# Side chains at the interface of a minibinder and an archaeal YkgJ protein

Our target was a YkgJ family cysteine cluster protein from Archaea.

Target sequence: MDGVRFSCQSNCGKCCDEPGGIVYLSPDDARRLADHAGLSVAAWLERDTRQTYDGRFILKSREEDGVCIHLNEHQQCDVYDVRPSQCKAFPWWGENLATASAWKNVKSMCPGIDAEDAILVDGQTIRLNIFADRTSTKGFRTWPPSNQP

Starting minibinder: SREELRAEFREIVRNFRAATENVRLLARAGIMTRQNVRDFRRSARYVRRVIRLVRRTESPEAQFRLRRHKRMIAFYSLTPAQKAAVIRRIEAQ

Modelled complex:
């Protein structure tokens, strides 16, 4: 892929606004979000995450509608500047890039692709985002994430 | 193509049905907590709503929304060996 013009649009919450969605976290995501919240990582994990049955940390969802706890009343992420790698990597997910039809569908729905203020995101940057997303999807199960003796 | 999107839809539905069965088994085995099951059941309700929307409309919006659930559905996949081990755990209770 030679490159895609992209700029995330400030008034779009489509990537965050899916009830029942799941947001995996890398250890670096936890550090950034905890620091932003003014909490230790352990305290932040207890406040804003839950663990899957296999122990991976994911963001909590709102009780009333299953949407991410960080989507505010203006349909914007209230932690945008420090958002999880999964969220930062959108639209550069393997699922979105798997087929031409999947990508065409994403292009028709994501207003940041070919936006008026878009910049070229080159193929190397796209590949780095795919990697970052895959890393966050692997997740972590303990804090600290590498169990040191 | 449209056929690629329909194939993706069928795969997602198939995998979602398998994930639902796997959660049932994991709960019976005592591997999933009550909260784990509740969280899945909430997500499953939303997935079913989007599946119905895709079937009814085939709209780009519905397909986009459904794709957002693929990684959650895949999380609950079990290999045949894993599934057999879960079943053996249930039988040992």
């Amino acid at each position: 892929m030679d490159g895609v013009r992209f700029s995330c649009q400030s008034n779009c919450g489509k990537c965050c606004d899916e009830p029942g969605g799941i947001v995996y976290l890398s250890p670096d995501d936890a550090r950034r979000l905890a620091d932003h919240a003014g909490l230790s990582v352990a305290a932040w994990l207890e406040r804003d995450t839950r663990q899957t049955y296999d122990g991976r940390f994911i963001l909590k969802s709102r009780e009333e509608d299953g949407v991410c706890i960080h989507l505010n009343e203006h349909q914007q992420c209230d932690v945008y500047d420090v958002r999880p790698s999964q969220c930062k990597a959108f639209p550069w997910w393997g699922e979105n890039l798997a087929t031409a039809s999947a990508w065409k569908n994403v292009k028709s729905m994501c207003p940041g692709i070919d936006a008026e203020d878009a910049i070229l995101v080159d193929g190397q940057t796209i590949r780095l985002n795919i990697f970052a997303d895959r890393t966050s999807t692997k997740g972590f199960r303990t804090w600290p994430p590498s169990n040191q003796p | 193509s449209r056929e690629e999107l329909r194939a993706e839809f069928r795969e997602i539905v198939r995998n979602f049905r398998a994930a639902t069965e796997n959660v049932r088994l994991l709960a019976r085995a005592g591997i999933m907590t009550r909260q784990n099951v509740r969280d899945f059941r909430r997500s499953a309700r939303y997935v079913r709503r989007v599946i119905r929307l895709v079937r009814r409309t085939e709209s780009p919006e519905a397909q986009f929304r459904l794709r957002r659930h693929k990684r959650m559905i895949a999380f609950y996949s079990l290999t045949p060996a894993q599934k057999a081990a879960v079943i053996r755990r249930i039988e040992a209770q």

Every structure and outcome here came from computation, and none was measured by experiment.

## Helix 3 and its neighbors

We began with Q63Y and R68M in the binder. The predicted call: better, so both swaps passed into our best design so far, the incumbent. On helix 3, R68 had hydrogen-bonded to the target's backbone at K14 and C15. Methionine gave that up, stayed against C15 and E18, and reached the target's F90 and W93, aromatic partners that plausibly suited a flexible, nonpolar chain. Y63 only grazed target N105, where glutamine had rested, but the swaps came together and neither could claim the credit.

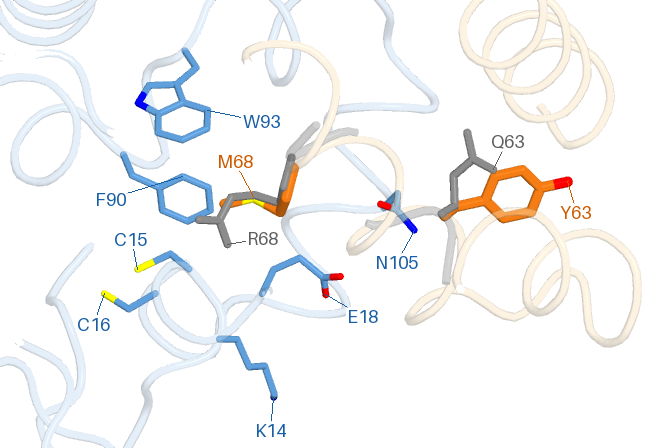
R68M and Q63Y near target C15, E18, F90, W93 and N105, with old side chains in gray, new ones in orange and target residues in blue. Dashes in these pictures mark polar contacts in a single prediction; a bond that most other predictions lack is treated as absent in the text.

R65K with R71W left the predicted hold on the target far looser than the incumbent's. K65 preserved the salt bridge to target E18. R71, however, had bridged to the target's E95 and D133 and hydrogen-bonded to Q86. Tryptophan lay against Y24, Q86, D133 and T137 without those bonds, so lost charge pairing was the likelier cause.

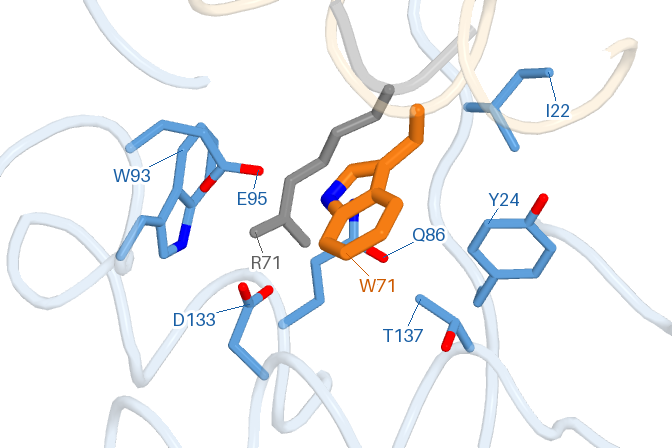
R71W among target Y24, Q86, W93, E95, D133 and T137.

Following L5Y and Y46R, the modeled complex was less stable. On helix 2, R46 retained tyrosine's contact with target P19 and its hydrogen bond to the D65 backbone, but let go of G66. On helix 1, the bulkier Y5 added target N105, while the binder's S1 and E4 lost their hydrogen bonds to S101. Either site could have been responsible.

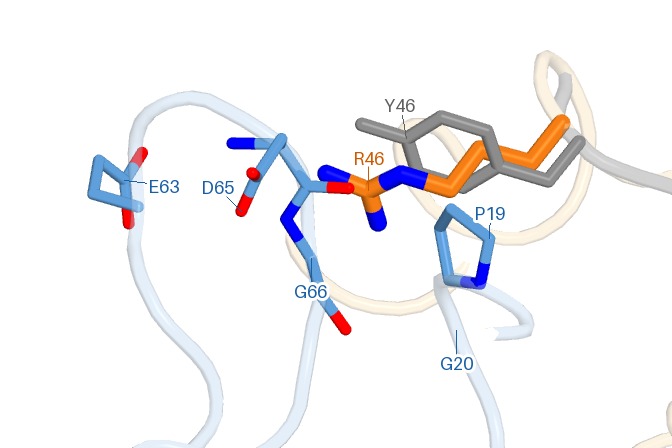
Y46R beside target P19, G20, D65 and G66.

When V50F and R65E were modeled, the complex was destabilized. V50, on helix 2, had only brushed target E18, and phenylalanine found no lasting partner. E65 replaced a salt bridge with a negative charge next to E18, and the binder's H69 lost that glutamate too. Repulsion was a reasonable suspect.

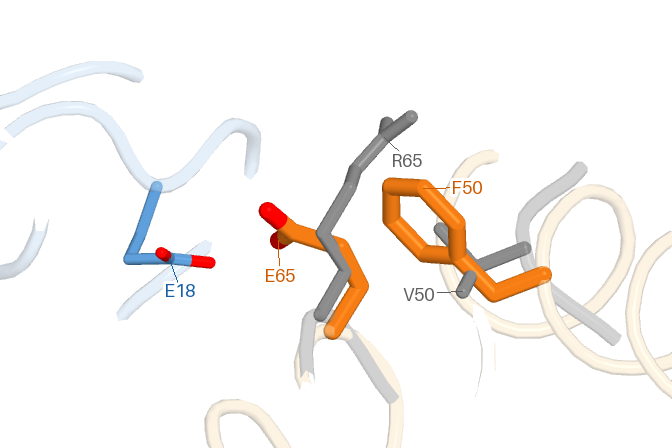
R65E and V50F around target E18.

Then came Y46N with P60H. The predicted call: worse. The small asparagine still met target P19 but lost G66 and the backbone bond to D65. On helix 3, H60 kept proline's backbone hydrogen bond to target N105, although the binder's E4 and L5 lost contacts with S101. We could not divide the cost between the swaps.

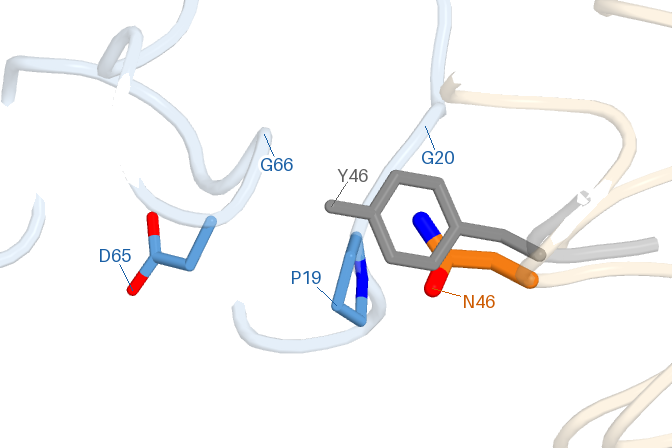
Y46N beside target P19, G20, D65 and G66.

## The middle and start of helix 3

F64L alone made the computed grip far looser. The phenylalanine had nestled among the target's K14, F90, V106 and M109. Leucine held on to V106 and M109, and the position gained a backbone hydrogen bond to N105, but K14 and F90 slipped away. Apparently being hydrophobic was not enough, and this site needed the ring's reach or shape.

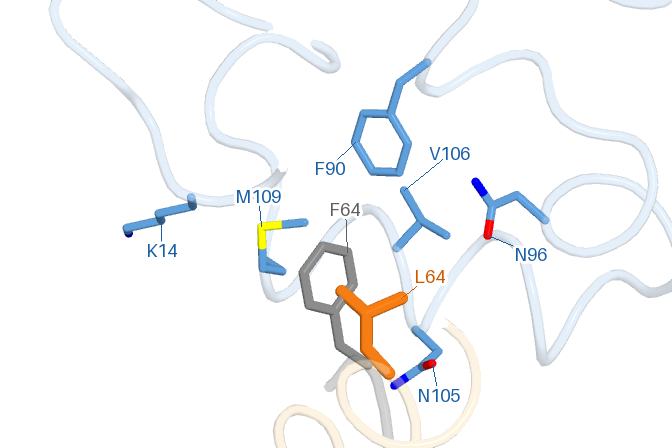
F64L among target K14, F90, N105, V106 and M109.

After E61G and R65I, the complex was predicted to be much less stable. Glycine all but abandoned target M109, on which E61 had leaned. Isoleucine still touched target E18 but could not pair with its charge, and H69 lost its hydrogen bond there. Glycine also tends to weaken helices, so several explanations remained open.

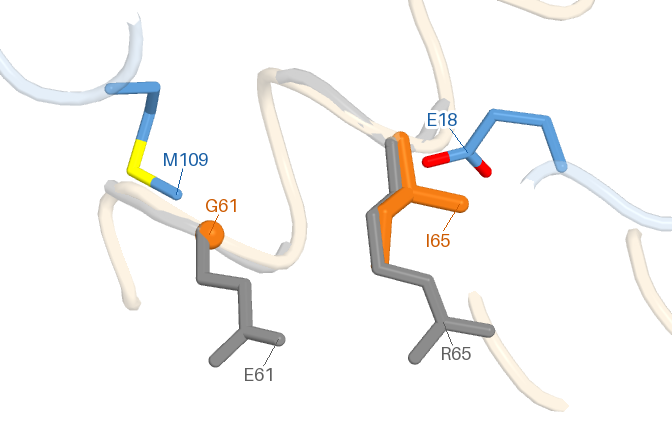
R65I and E61G with target E18 and M109.

When E61Y was modeled, stability was essentially unaffected, and the incumbent stayed. Tyrosine rested on target M109 just as glutamate had. That suggested a contact made by the side chain's carbon atoms, with little need for a negative charge.

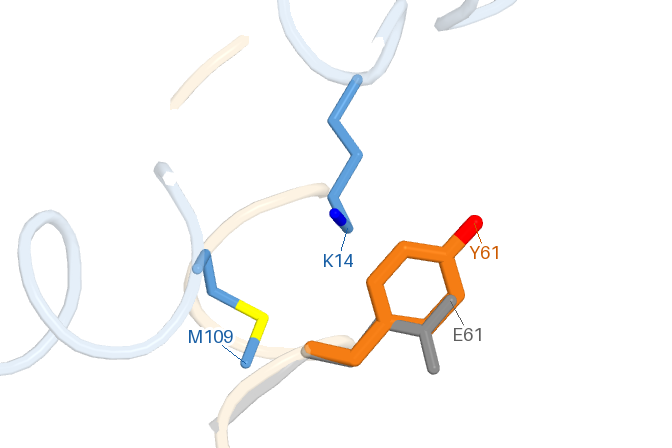
E61Y near target K14 and M109.

We moved on to E8A with R67I. The predicted call: far worse. E8, on helix 1, had only a glancing contact with target A102 to lose. R67 had lain against the target's E95 and A102 and hydrogen-bonded to N105, whereas isoleucine merely skimmed N96 and N105. The binder's P60 also lost its bond to N105. Removing the long, polar arginine probably mattered more, though it was not tested alone.

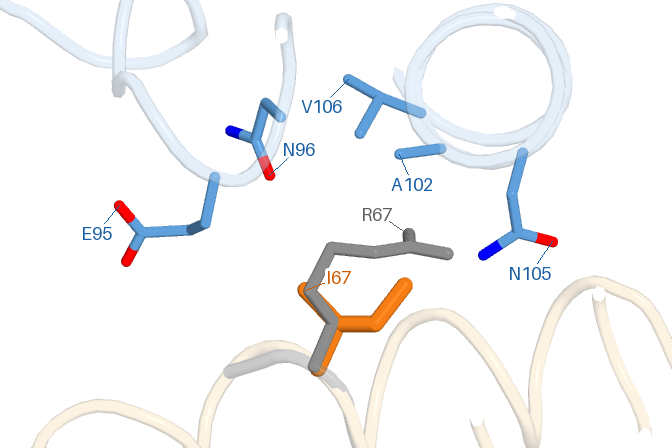
R67I near target E95, N96, A102 and N105.

E4D with E61F left the predicted hold about as it was, and neither was kept. The shorter aspartate still touched and hydrogen-bonded to target S101, losing only the bond to its backbone. F61 sat on target M109, another sign that position 61 accepted quite different side chains.

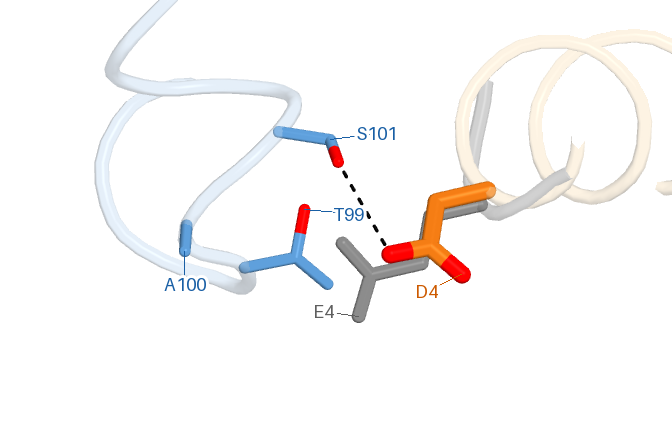
E4D beside target T99, A100 and S101.

Following R67Y and H69V, the computed complex was far less stable. Y67 lay against target A102 and N105 but lost E95 and the hydrogen bond to N105. V69 could not replace histidine's hydrogen bond to target E18 and scarcely reached it. The binder's Y46 picked up a bond to E18, which evidently did not compensate. Both swaps removed polar links, and either could have hurt.

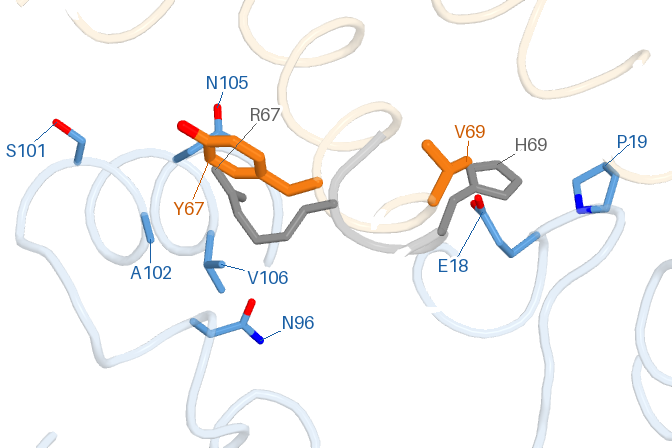
R67Y and H69V with target E18, A102 and N105.

When R65T was modeled by itself, the complex was destabilized. The short, neutral threonine hardly touched target E18, the salt bridge disappeared, and the binder's F64 lost target K14. This mutant isolated position 65 and supported the idea that E18 favored a long, positive partner.

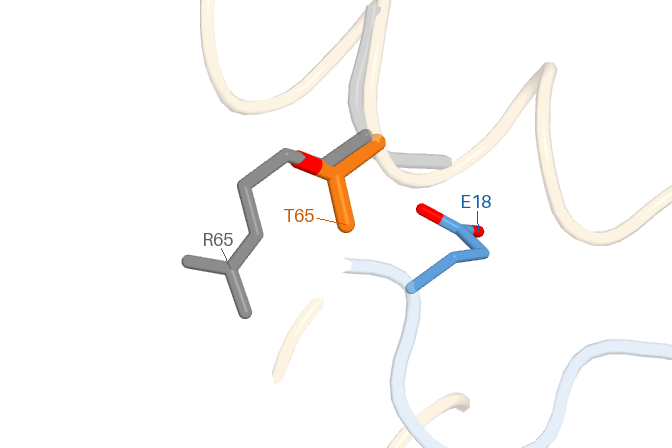
R65T opposite target E18.

## Helix 2 and the patch around target Y53

The next mutant combined D39E and R65M. The predicted call: worse. On helix 2, glutamate maintained aspartate's salt bridge to target R50. Methionine was long enough to lie against target E18 but had no charge to offer. Length alone seemed insufficient at position 65, although D39E could have contributed.

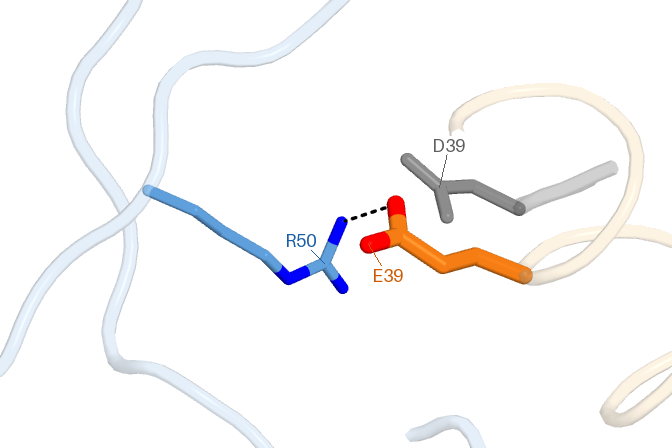
D39E opposite target R50.

With N36Q, the modeled hold on the target was much as before, so the swap was set aside. This helix 2 position stayed against target Y53, and the longer glutamine added a hydrogen bond to the backbone of Q51. The extra bond brought no clear benefit, perhaps because water could satisfy the same groups.

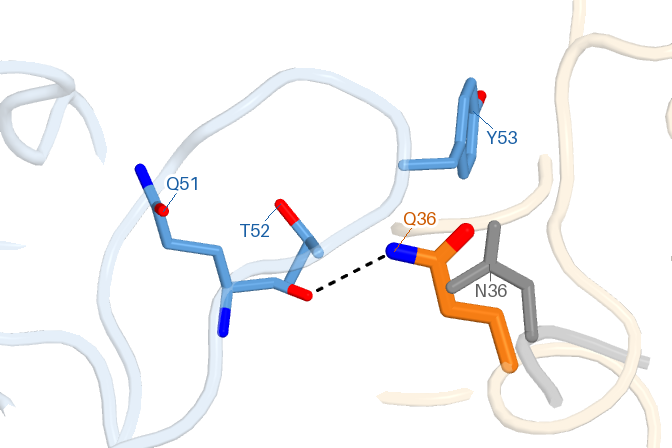
N36Q beside target Q51, T52 and Y53.

Following F75L, the complex was predicted to be more stable, and this mutant became the incumbent. On helix 3, phenylalanine had touched the target's I22, Y24, T52, Y53, D54 and R56. Leucine kept only T52 and Y53, adding a hydrogen bond from its backbone to Y53. Elsewhere, the binder's Y46 settled against target D65, and H69 against G20. The smaller side chain may have let the helix seat more comfortably, though the contacts alone did not establish that.

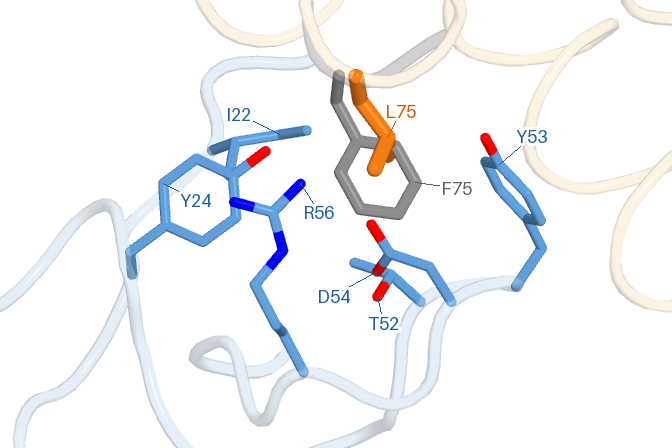
F75L among target I22, Y24, T52, Y53, D54 and R56.

## Facing the target's loops

When R42N was modeled on this incumbent, the complex was largely unaffected, and arginine was retained. From helix 2, R42 had touched target E63 and hydrogen-bonded to the backbone of R62 and E63. Asparagine made no persistent contact, so those bonds seemed to contribute little overall.

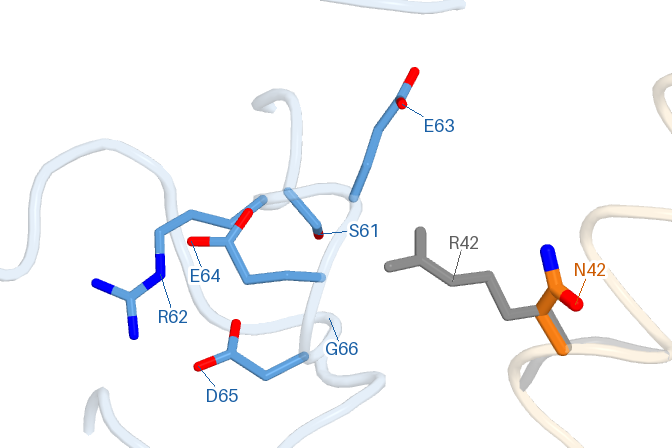
R42N near target R62, E63 and E64.

Y46R returned, this time alone. The predicted call: no real difference, so tyrosine stayed. Arginine kept target P19 and traded G20, D65 and G66 for a salt bridge to E18, apparently an even exchange. This cast suspicion on L5Y in the earlier pair, with the caveat that the incumbent had since changed.

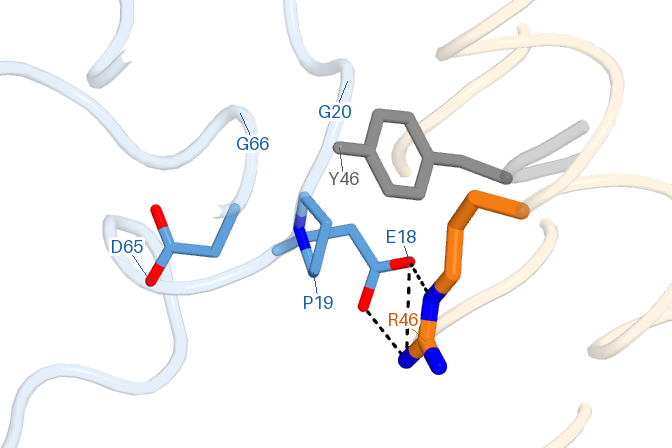
Y46R near target E18, P19, G20, D65 and G66.

V50L with R71K left the expected hold roughly unchanged, and neither swap was adopted. L50, like valine, only grazed target E18. K71 lost the hydrogen bond to target Q86 but still lay against Q86 and W93 and bridged to E95 and D133. Set beside the tryptophan mutant, this suggested that positive charge mattered more here than arginine itself.

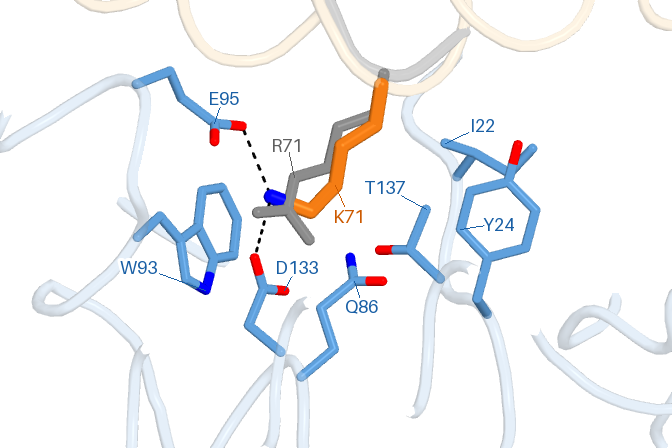
R71K among target Q86, W93, E95 and D133.

## What the target asked of a binder

The best design carried Q63Y, R68M and F75L. It was predicted to bind far better than the starting design, with a confidently modeled interface.

Final minibinder: SREELRAEFREIVRNFRAATENVRLLARAGIMTRQNVRDFRRSARYVRRVIRLVRRTESPEAYFRLRMHKRMIALYSLTPAQKAAVIRRIEAQ

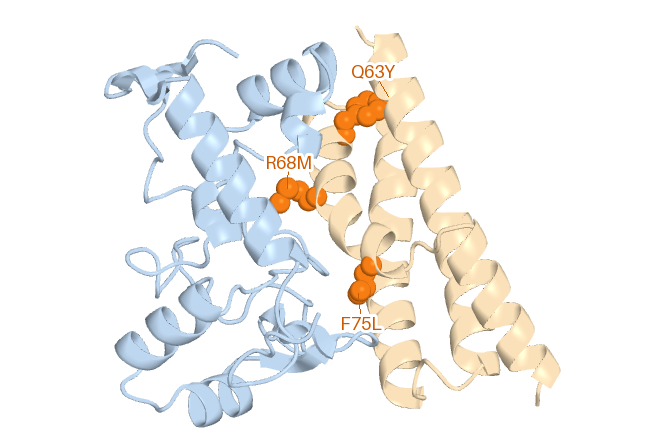
The whole final complex, with the target in pale blue, the binder in pale orange and the side chains that differ from the start as orange spheres.

The predictions placed the main demands on the binder's helix 3. They favored phenylalanine at 64, against target F90, V106 and M109, and long, positive side chains at 65, facing E18, and at 71, facing E95 and D133. With less certainty, because the evidence came from paired swaps, they favored R67 bonding to target N105, H69 bonding to E18, and M68 against W93, introduced alongside Y63. At 75, beside target T52 and Y53, they preferred leucine to phenylalanine.

Around that core, the binder's L26, I31, M32, N36 and Y76 gathered on target Y53, D39 paired with R50, and the N-terminus held S101, though the need for these contacts was not established. There was latitude for glutamine at 36, asparagine at 42, arginine at 46 and an aromatic residue at 61.

The predictions argued against shrinking F64 to leucine, removing the positive charge at 65 or 71, and putting hydrophobic residues in place of R67 or H69. Above all, they favored side chains whose size and charge suited their partners, since extra contacts alone did not reliably improve a design.